# Side-chain replacements in a minibinder against a HigB toxin

The starting design is a 93-residue minibinder that sets two helices, two strands and nearby loops against a HigB family toxin from a type II toxin-antitoxin system of *Duganella*.

Target sequence: MRLVSLKVLKDFCSRRPDASGSVRQWAQRIDSITPGNFSELRSFFGSVDHISPFTVFNLGGNKFRLIATVHYASGAVFIRWMLTHAEYDKWTRRYLQGKIKK

Starting design: GYKMIIIISPNNDIDNIVKFDRSLNSLDDYKEFVVAYGGDDVLVILVEDASIILEYIKKYGLKALVYPISEELYDELVGDKDKTQEYADKLLQ

Backbone model:
């Protein structure tokens, strides 16, 4: 699948260099697969959640969360947020409050 | 140059959006622009000098909305992605 925007990942890795290895491994795996739906996508990863319209990936042994929208028909992944675990906790509260624009 | 907010809809050809993103990611000066999102995967780019980004938009045939913004507004938006999304959403309405 093809990734948009790599800038989001670059900016995160600049402030969290310890994420660089897990980000590269995740990106390599995404590049190598063409799943047709969420169930198939989940089969390639140990832990992936769906919180509509987003797909949430665990990176770095749960240290990091990558939040994306996955367009299965076009084979594109739009990288919306790259967060630490603590930032993700705040994000989920804002999501439940309806403060996250989809 | 003037500071700009650039809005790119996912309704563009995805192959060209990907080429555009790869071109931006290869720049040595990637720290000189900010990427945010509007609703529905709309890309929002805040930039102090848009010349190279506008060149890539033309090169890849992307449909984009381009608005000059004041330095004061630019500084406010760069520090606050929620405000950036709100401003971009207003421009799309």
């Amino acid at each position: 699948m093809r990734l948009v925007s790599l800038k989001v990942l670059k900016d995160f890795c600049s402030r969290r260099p310890d994420a660089s290895g897990s980000v590269r491994q995740w990106a390599q795996r995404i590049d190598s697969i063409t799943p047709g739906n969420f169930s198939e996508l989940r089969s390639f990863f140990g832990s992936v959640d769906h919180i509509s319209p987003f797909t949430v990936f665990n990176l770095g042994g749960n240290k990091f969360r990558l939040i994306a929208t996955v367009h299965y028909a076009s084979g594109a992944v739009f990288i919306r947020w790259m967060l630490t675990h603590a930032e993700y906790d705040k994000w989920t509260r804002r999501y439940l409050q309806g403060k996250i624009k989809k | 140059g003037y500071k700009m907010i650039i809005i790119i809809s996912p309704n563009n050809d995805i192959d060209n959006i990907v080429k555009f993103d790869r071109s931006l990611n290869s720049l040595d000066d990637y720290k000189e622009f900010v990427v945010a999102y509007g609703g529905d995967d709309v890309l929002v780019i805040l930039v102090e000098d848009a010349s190279i980004i506008l060149e890539y938009i033309k090169k890849y045939g992307l449909k984009a909305l381009v608005y000059p913004i004041s330095e004061e507004l630019y500084d406010e938006l760069v520090g606050d992605k929620d405000k950036t999304q709100e401003y971009a959403d207003k421009l799309l309405q």

Binder helix 1 lies along target Arg2 to Lys10, strands 2 and 3 reach target Lys7, Phe78 and Arg80, and helix 4 forms salt bridges with target Arg94 and Lys101. All structures and outcomes here are computed predictions, untested by experiment.

Each mutant is made from, and compared with, the incumbent, the best design so far. Residues belong to the binder unless marked as the target's.

## E32M+L43Y

Q: What follows from methionine in strand 2 and tyrosine in strand 3?

A: The mutant ranks higher and becomes the incumbent. Glu32 had no lasting contact, whereas Met32 rests against target Ser5 and Lys7. Leu43 only grazed target Ser5; Tyr43 meets target Val4 and Ser5 and hydrogen-bonds to the latter's backbone. The binder shifts, and Lys31 gains a salt bridge to target Asp11. Fuller packing may explain the gain, though neither replacement is tested alone.

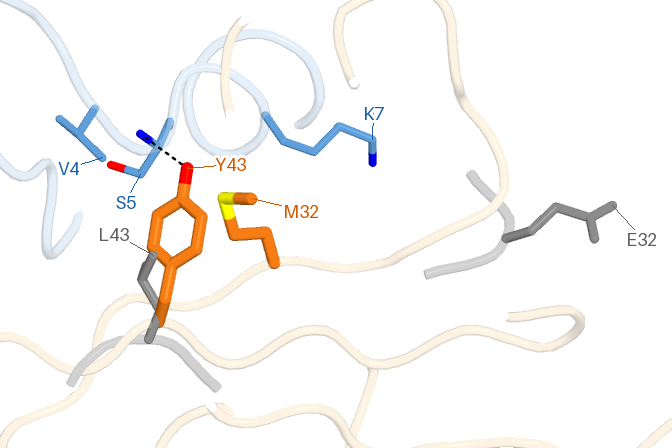
L43Y+E32M beside target Val4, Ser5 and Lys7, with old side chains gray, new ones orange and target residues blue. Only one of the repeated predictions is pictured each time, with dashes for its possible hydrogen bonds; a bond that most other predictions lack is treated as absent in the text.

## D21E+D82E+Q85L

Q: How do two longer acids and a leucine fare in helices 1 and 4?

A: Predicted affinity falls sharply. Glu21 still hydrogen-bonds to the target backbone but leaves target Val4, and Leu85 loses glutamine's contact with target Lys101. Glu82 keeps the salt bridge to target Arg94, so the other replacements seem likelier causes.

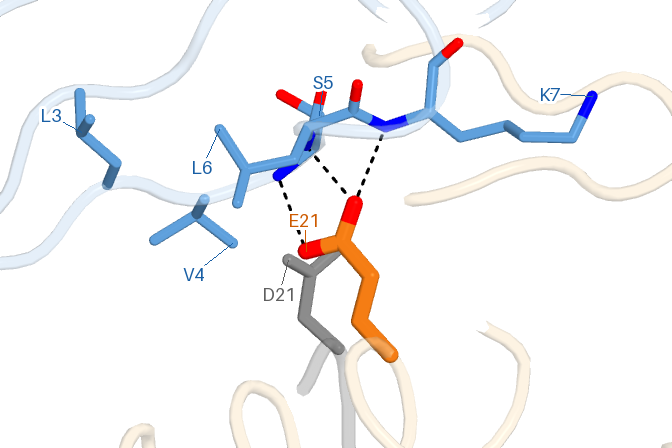
D21E beside target Leu3 through Lys7.

## R22W+N25V+D82E

Q: What if helix 1 takes tryptophan and valine, and helix 4 glutamate?

A: This mutant ranks far lower and cannot be placed reliably on the target. Arg22 had hydrogen-bonded to the backbone of target Leu3, and the Asn25 backbone to target Lys10. Bulky tryptophan or valine, a poor helix former, may disturb that stretch.

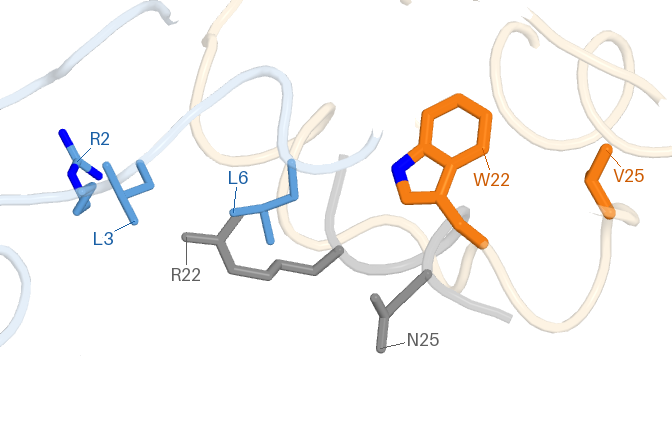
R22W+N25V overlaid on the incumbent's position, with target Arg2, Leu3 and Leu6.

## R22K+L27R+Y30H

Q: What comes of lysine in helix 1, with arginine and histidine in the following loop?

A: A much weaker binder is expected. Lys22 drops arginine's contacts with target Leu3 and Leu6, Arg27 loses the backbone hydrogen bond to target Lys10, and His30 releases target Lys7. The binder shifts, perhaps because its loop is less well anchored.

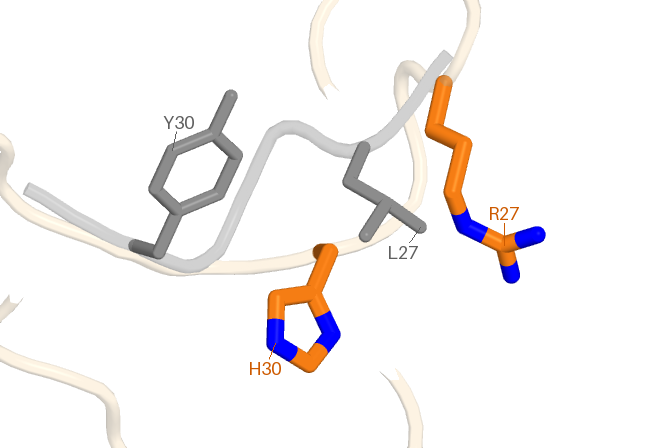
Y30H+L27R, with the old binder superimposed on the new placement.

## R22Q+K31Y+K81E

Q: How does the design respond when three basic residues are replaced?

A: The set is predicted to be very harmful. Gln22 loses the hydrogen bond to target Leu3, and Tyr31 the salt bridge to target Asp11. Glu81 hydrogen-bonds to target Trp81 instead of the target Arg80 backbone. Even on this largely basic surface, well-placed positive side chains appear useful.

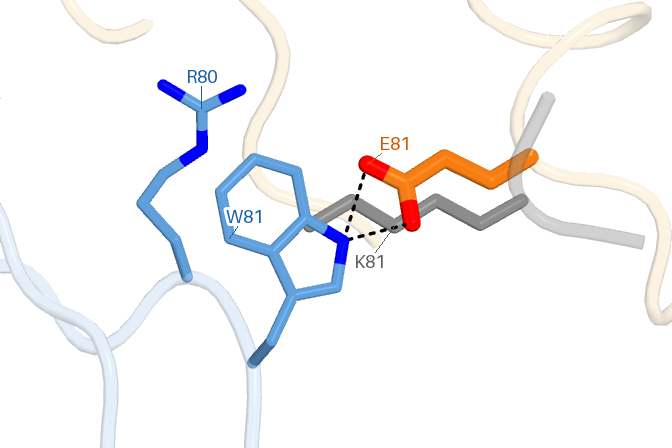
K81E beside target Arg80 and Trp81.

## D21T+L27V

Q: Do β-branched side chains suit helix 1 and its loop?

A: The mutant ranks lower. Thr21 still touches target Val4 but lacks aspartate's hydrogen bonds to the backbone of target Ser5 and Leu6. Val27 loses the bond to target Lys10, and Arg22 also disengages. These lost polar contacts plausibly outweigh small gains nearby.

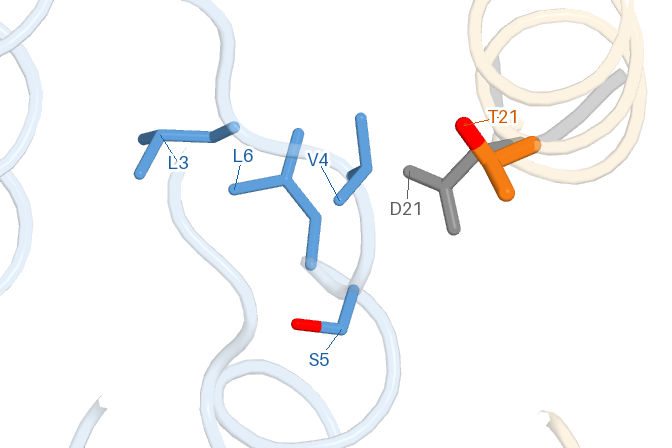
D21T beside target Leu3 through Leu6.

## D15E+K31E+Q85Y

Q: What do glutamates in helix 1 and strand 2 do alongside tyrosine in helix 4?

A: Predicted affinity falls steeply. Glu15 preserves the salt bridge to target Arg2, and Tyr85 stays against target Lys101. Glu31 cannot pair with target Asp11 as lysine did, making charge reversal the leading suspect.

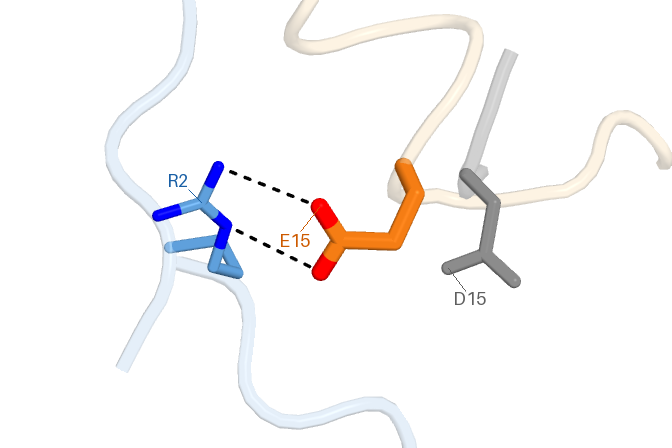
D15E beside target Arg2.

## R22I+D41N+K81L

Q: What happens when charges are removed from helix 1, strand 3 and helix 4?

A: The design ranks far lower, with no dependable binding arrangement. Asp41 had hydrogen-bonded to target Thr69 and His71 and paired with target Arg80, a salt bridge asparagine cannot make. The Ile22 and Leu81 side chains cannot hydrogen-bond to the target backbone either. Any of these could matter.

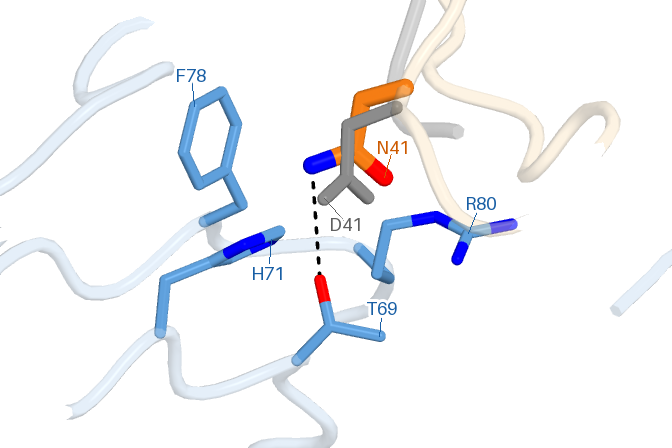
D41N among target Thr69, His71, Phe78 and Arg80.

## Y30N+A36P

Q: How do asparagine in the loop and proline in strand 2 fare?

A: Together they are predicted to be very harmful. Asn30 loses tyrosine's hold on target Lys7. As the binder shifts, residue 36 moves from target Lys101 and Lys102 to target Val8 and Arg80. Proline, lacking a backbone NH, may distort the strand.

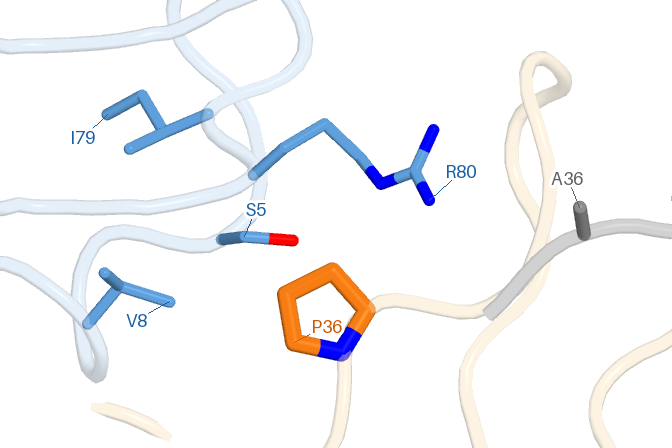
A36P near target Ser5, Val8, Ile79 and Arg80, with the old binder superimposed on the new placement.

## Y43D+Q85N

Q: Do smaller polar residues suit strand 3 and helix 4?

A: The mutant is expected to bind much more weakly, and its placement is uncertain. Aspartate would put a charge where Tyr43 covered nonpolar target Val4, while the shorter Asn85 might not reach target Lys101.

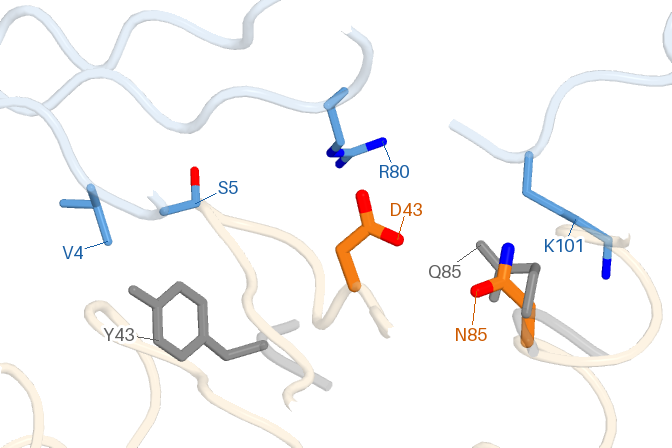
Y43D+Q85N overlaid on the incumbent's position, with target Val4, Ser5, Arg80 and Lys101.

## D21Y+D82E+Q85E

Q: What about an aromatic ring in helix 1 and two glutamates in helix 4?

A: This combination ranks far lower. Glu82 and Glu85 retain the contacts with target Arg94 and Lys101. Tyr21 lies against target Val4 and Ser5 without aspartate's backbone hydrogen bonds, suggesting that packing alone is a poor substitute here.

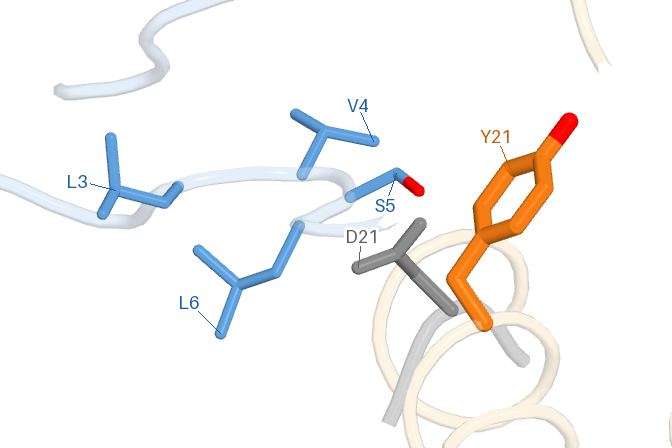
D21Y beside target Leu3 through Leu6.

## D40E+Y43L+E86D

Q: What if leucine returns to strand 3 while two acids change length?

A: Predicted affinity rises, and this mutant becomes the incumbent. Leu43 gives up tyrosine's hydrogen bond to target Ser5 but nestles against target Val4 and Phe78, and Ile17 regains target Val4. Residue 40 still only brushes target Arg80, and residue 86 has no lasting contact. Better hydrophobic fit is a reasonable but unproven explanation, as Asp21 and Arg22 also shed hydrogen bonds.

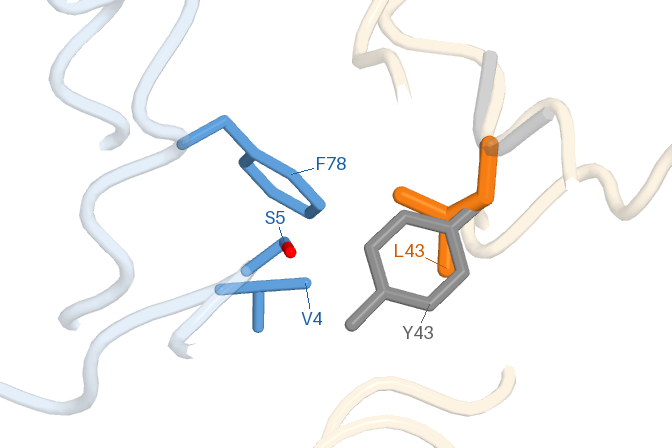
Y43L beside target Val4, Ser5 and Phe78.

## R22K+V35A+L43E

Q: How does lysine in helix 1 combine with alanine and glutamate in the strands?

A: The mutant ranks far lower, and no trustworthy complex emerges. Arg22 had leaned on target Leu6, while Val35 only skimmed target Arg80. Burying glutamate against target Val4 and Phe78 is probably costly.

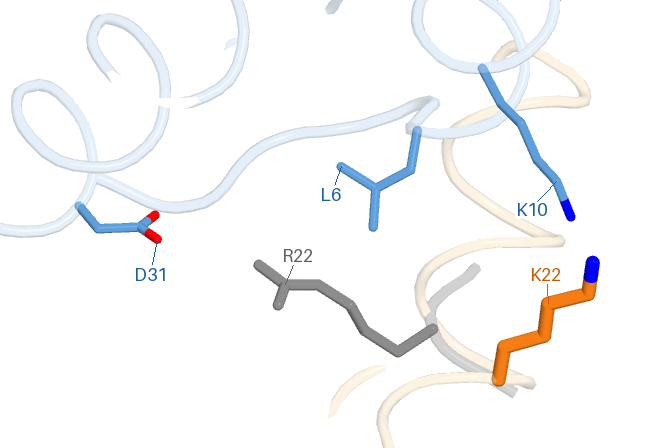
R22K overlaid on the incumbent's position, with target Leu6, Lys10 and Asp31.

## I14L+D21R+R22Y

Q: What results from three replacements within helix 1?

A: Predicted affinity drops greatly, leaving the binding geometry unresolved. The old residues met target Phe78, Ser5 and Leu6. Arginine's side chain cannot accept a backbone hydrogen bond as Asp21 can, which may contribute.

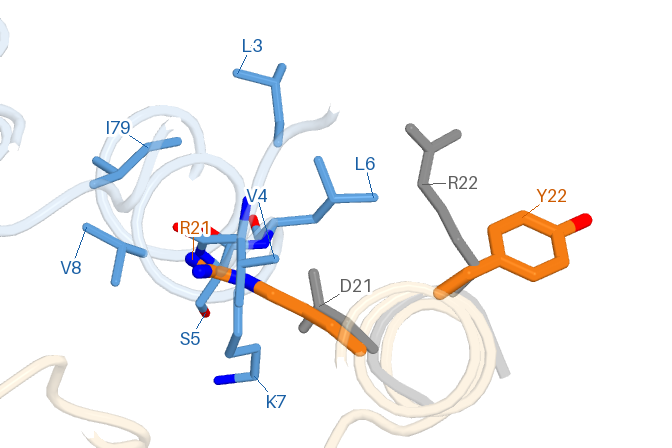
D21R+R22Y overlaid on the incumbent's position, with target Leu3 through Val8 and Ile79.

## D21F+Y30A+L43R

Q: How do phenylalanine in helix 1, alanine in the loop and arginine in strand 3 fare?

A: They are predicted to be very harmful, and the binder finds no convincing placement. Likely costs include Asp21's hydrogen bond to target Leu6, Tyr30's packing against target Lys7, and a new charge beside target Val4 and Phe78.

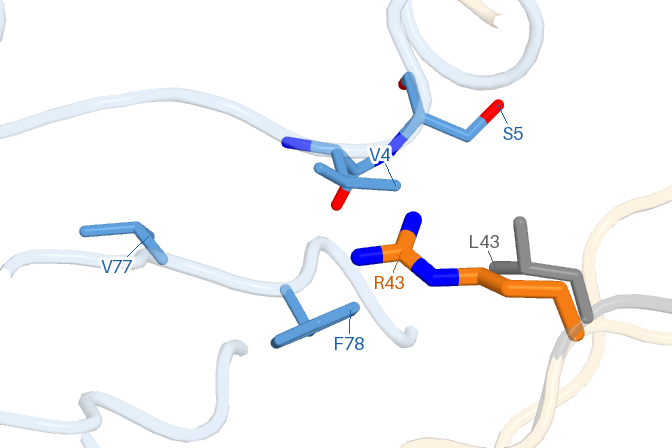
L43R overlaid on the incumbent's position, with target Val4, Ser5, Val77 and Phe78.

## I14A+Y30R+K81E

Q: What if residue 14 shrinks, residue 30 turns basic and residue 81 acidic?

A: A far weaker binder is expected. Ala14 no longer reaches target Phe78, and Arg30 loses target Lys7, possibly through repulsion. Glu81 again trades the target Arg80 backbone for a hydrogen bond to target Trp81.

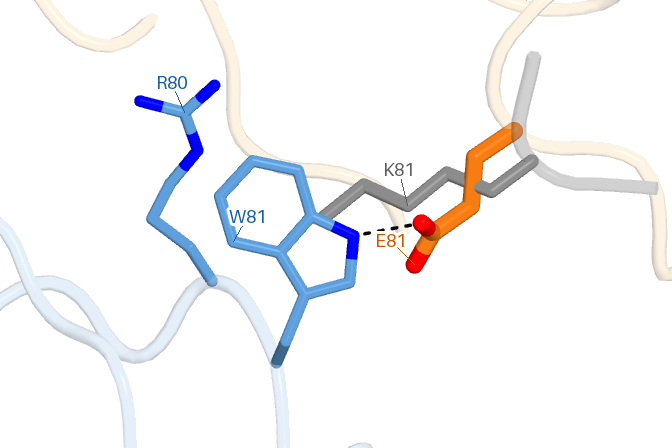
K81E next to target Arg80 and Trp81.

## V34R+A36E

Q: Does strand 2 suit a pair of charged side chains?

A: The mutant ranks far lower. Val34 had fitted against target Phe78, Ile79 and Arg80. Arg34 reaches the backbone of target Lys102 but loses target Ile79 and brings like charge close to target Arg80, a probable penalty. Glu36 keeps little of alanine's contact with target Lys101 and Lys102.

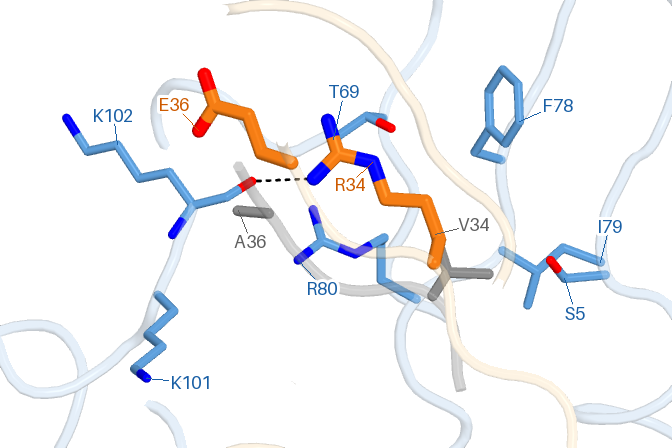
V34R+A36E among target Ser5, Thr69, Phe78, Ile79, Arg80, Lys101 and Lys102.

## L27Q+A36D

Q: What do glutamine in the loop and aspartate in strand 2 do?

A: They are predicted to be harmless: the rank is about the same, and the incumbent stays. Gln27, like leucine, only grazes target Lys7 and Lys10. Asp36 loses target Lys101 but keeps target Lys102. Tolerance of an acid here points toward Arg34 as the larger problem in V34R+A36E.

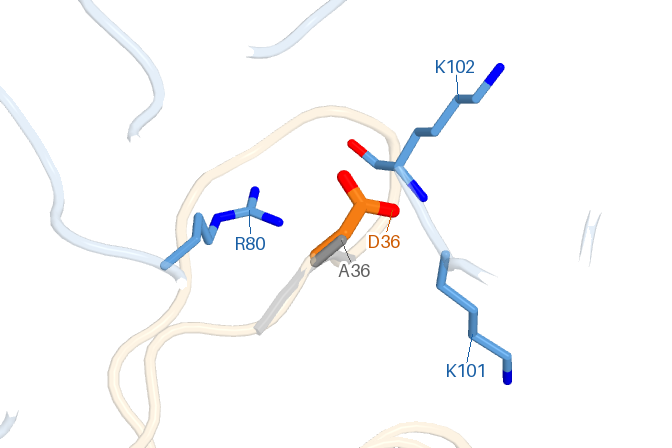
A36D beside target Arg80, Lys101 and Lys102.

## E32M+D40E+E86D

The best design overall carries these three replacements, with position 43 back to leucine. It ranks far higher than the start, and its interface is predicted with confidence.

Final design: GYKMIIIISPNNDIDNIVKFDRSLNSLDDYKMFVVAYGGEDVLVILVEDASIILEYIKKYGLKALVYPISEELYDELVGDKDKTQDYADKLLQ

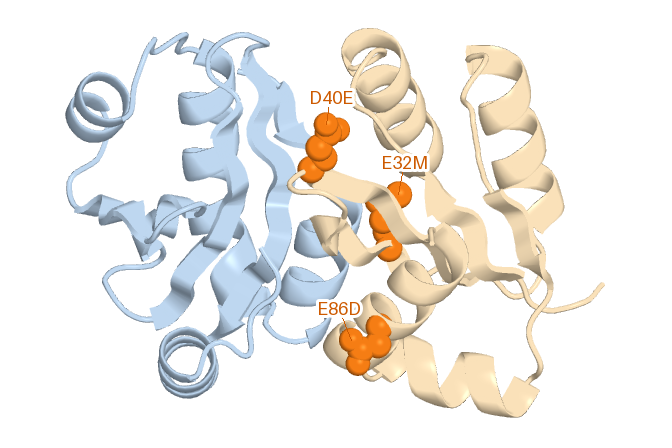
The final complex, with the target pale blue, the binder pale orange and E32M+D40E+E86D as orange spheres.

## What this target wants

The predictions favor nonpolar cover for target Val4 and Phe78, supplied by Ile14, Ile17, Val34 and Leu43, with Tyr30 and Met32 against target Lys7.

Around that patch, they favor a short acid at 21 for the backbone of target Leu6, Arg22 against that leucine, and Asp41 for target Thr69, His71 and Arg80. Acids at 15, 28, 82 and 89 pair with target Arg2, Lys10, Arg94 and Lys101, while Lys31 meets target Asp11 and Lys81 the target Arg80 backbone.

They disfavor charge at 43, arginine at 34, proline at 36, and replacing Asp21, Arg22, Tyr30 or Lys31. Because every mutant combines replacements, each of these preferences remains an inference.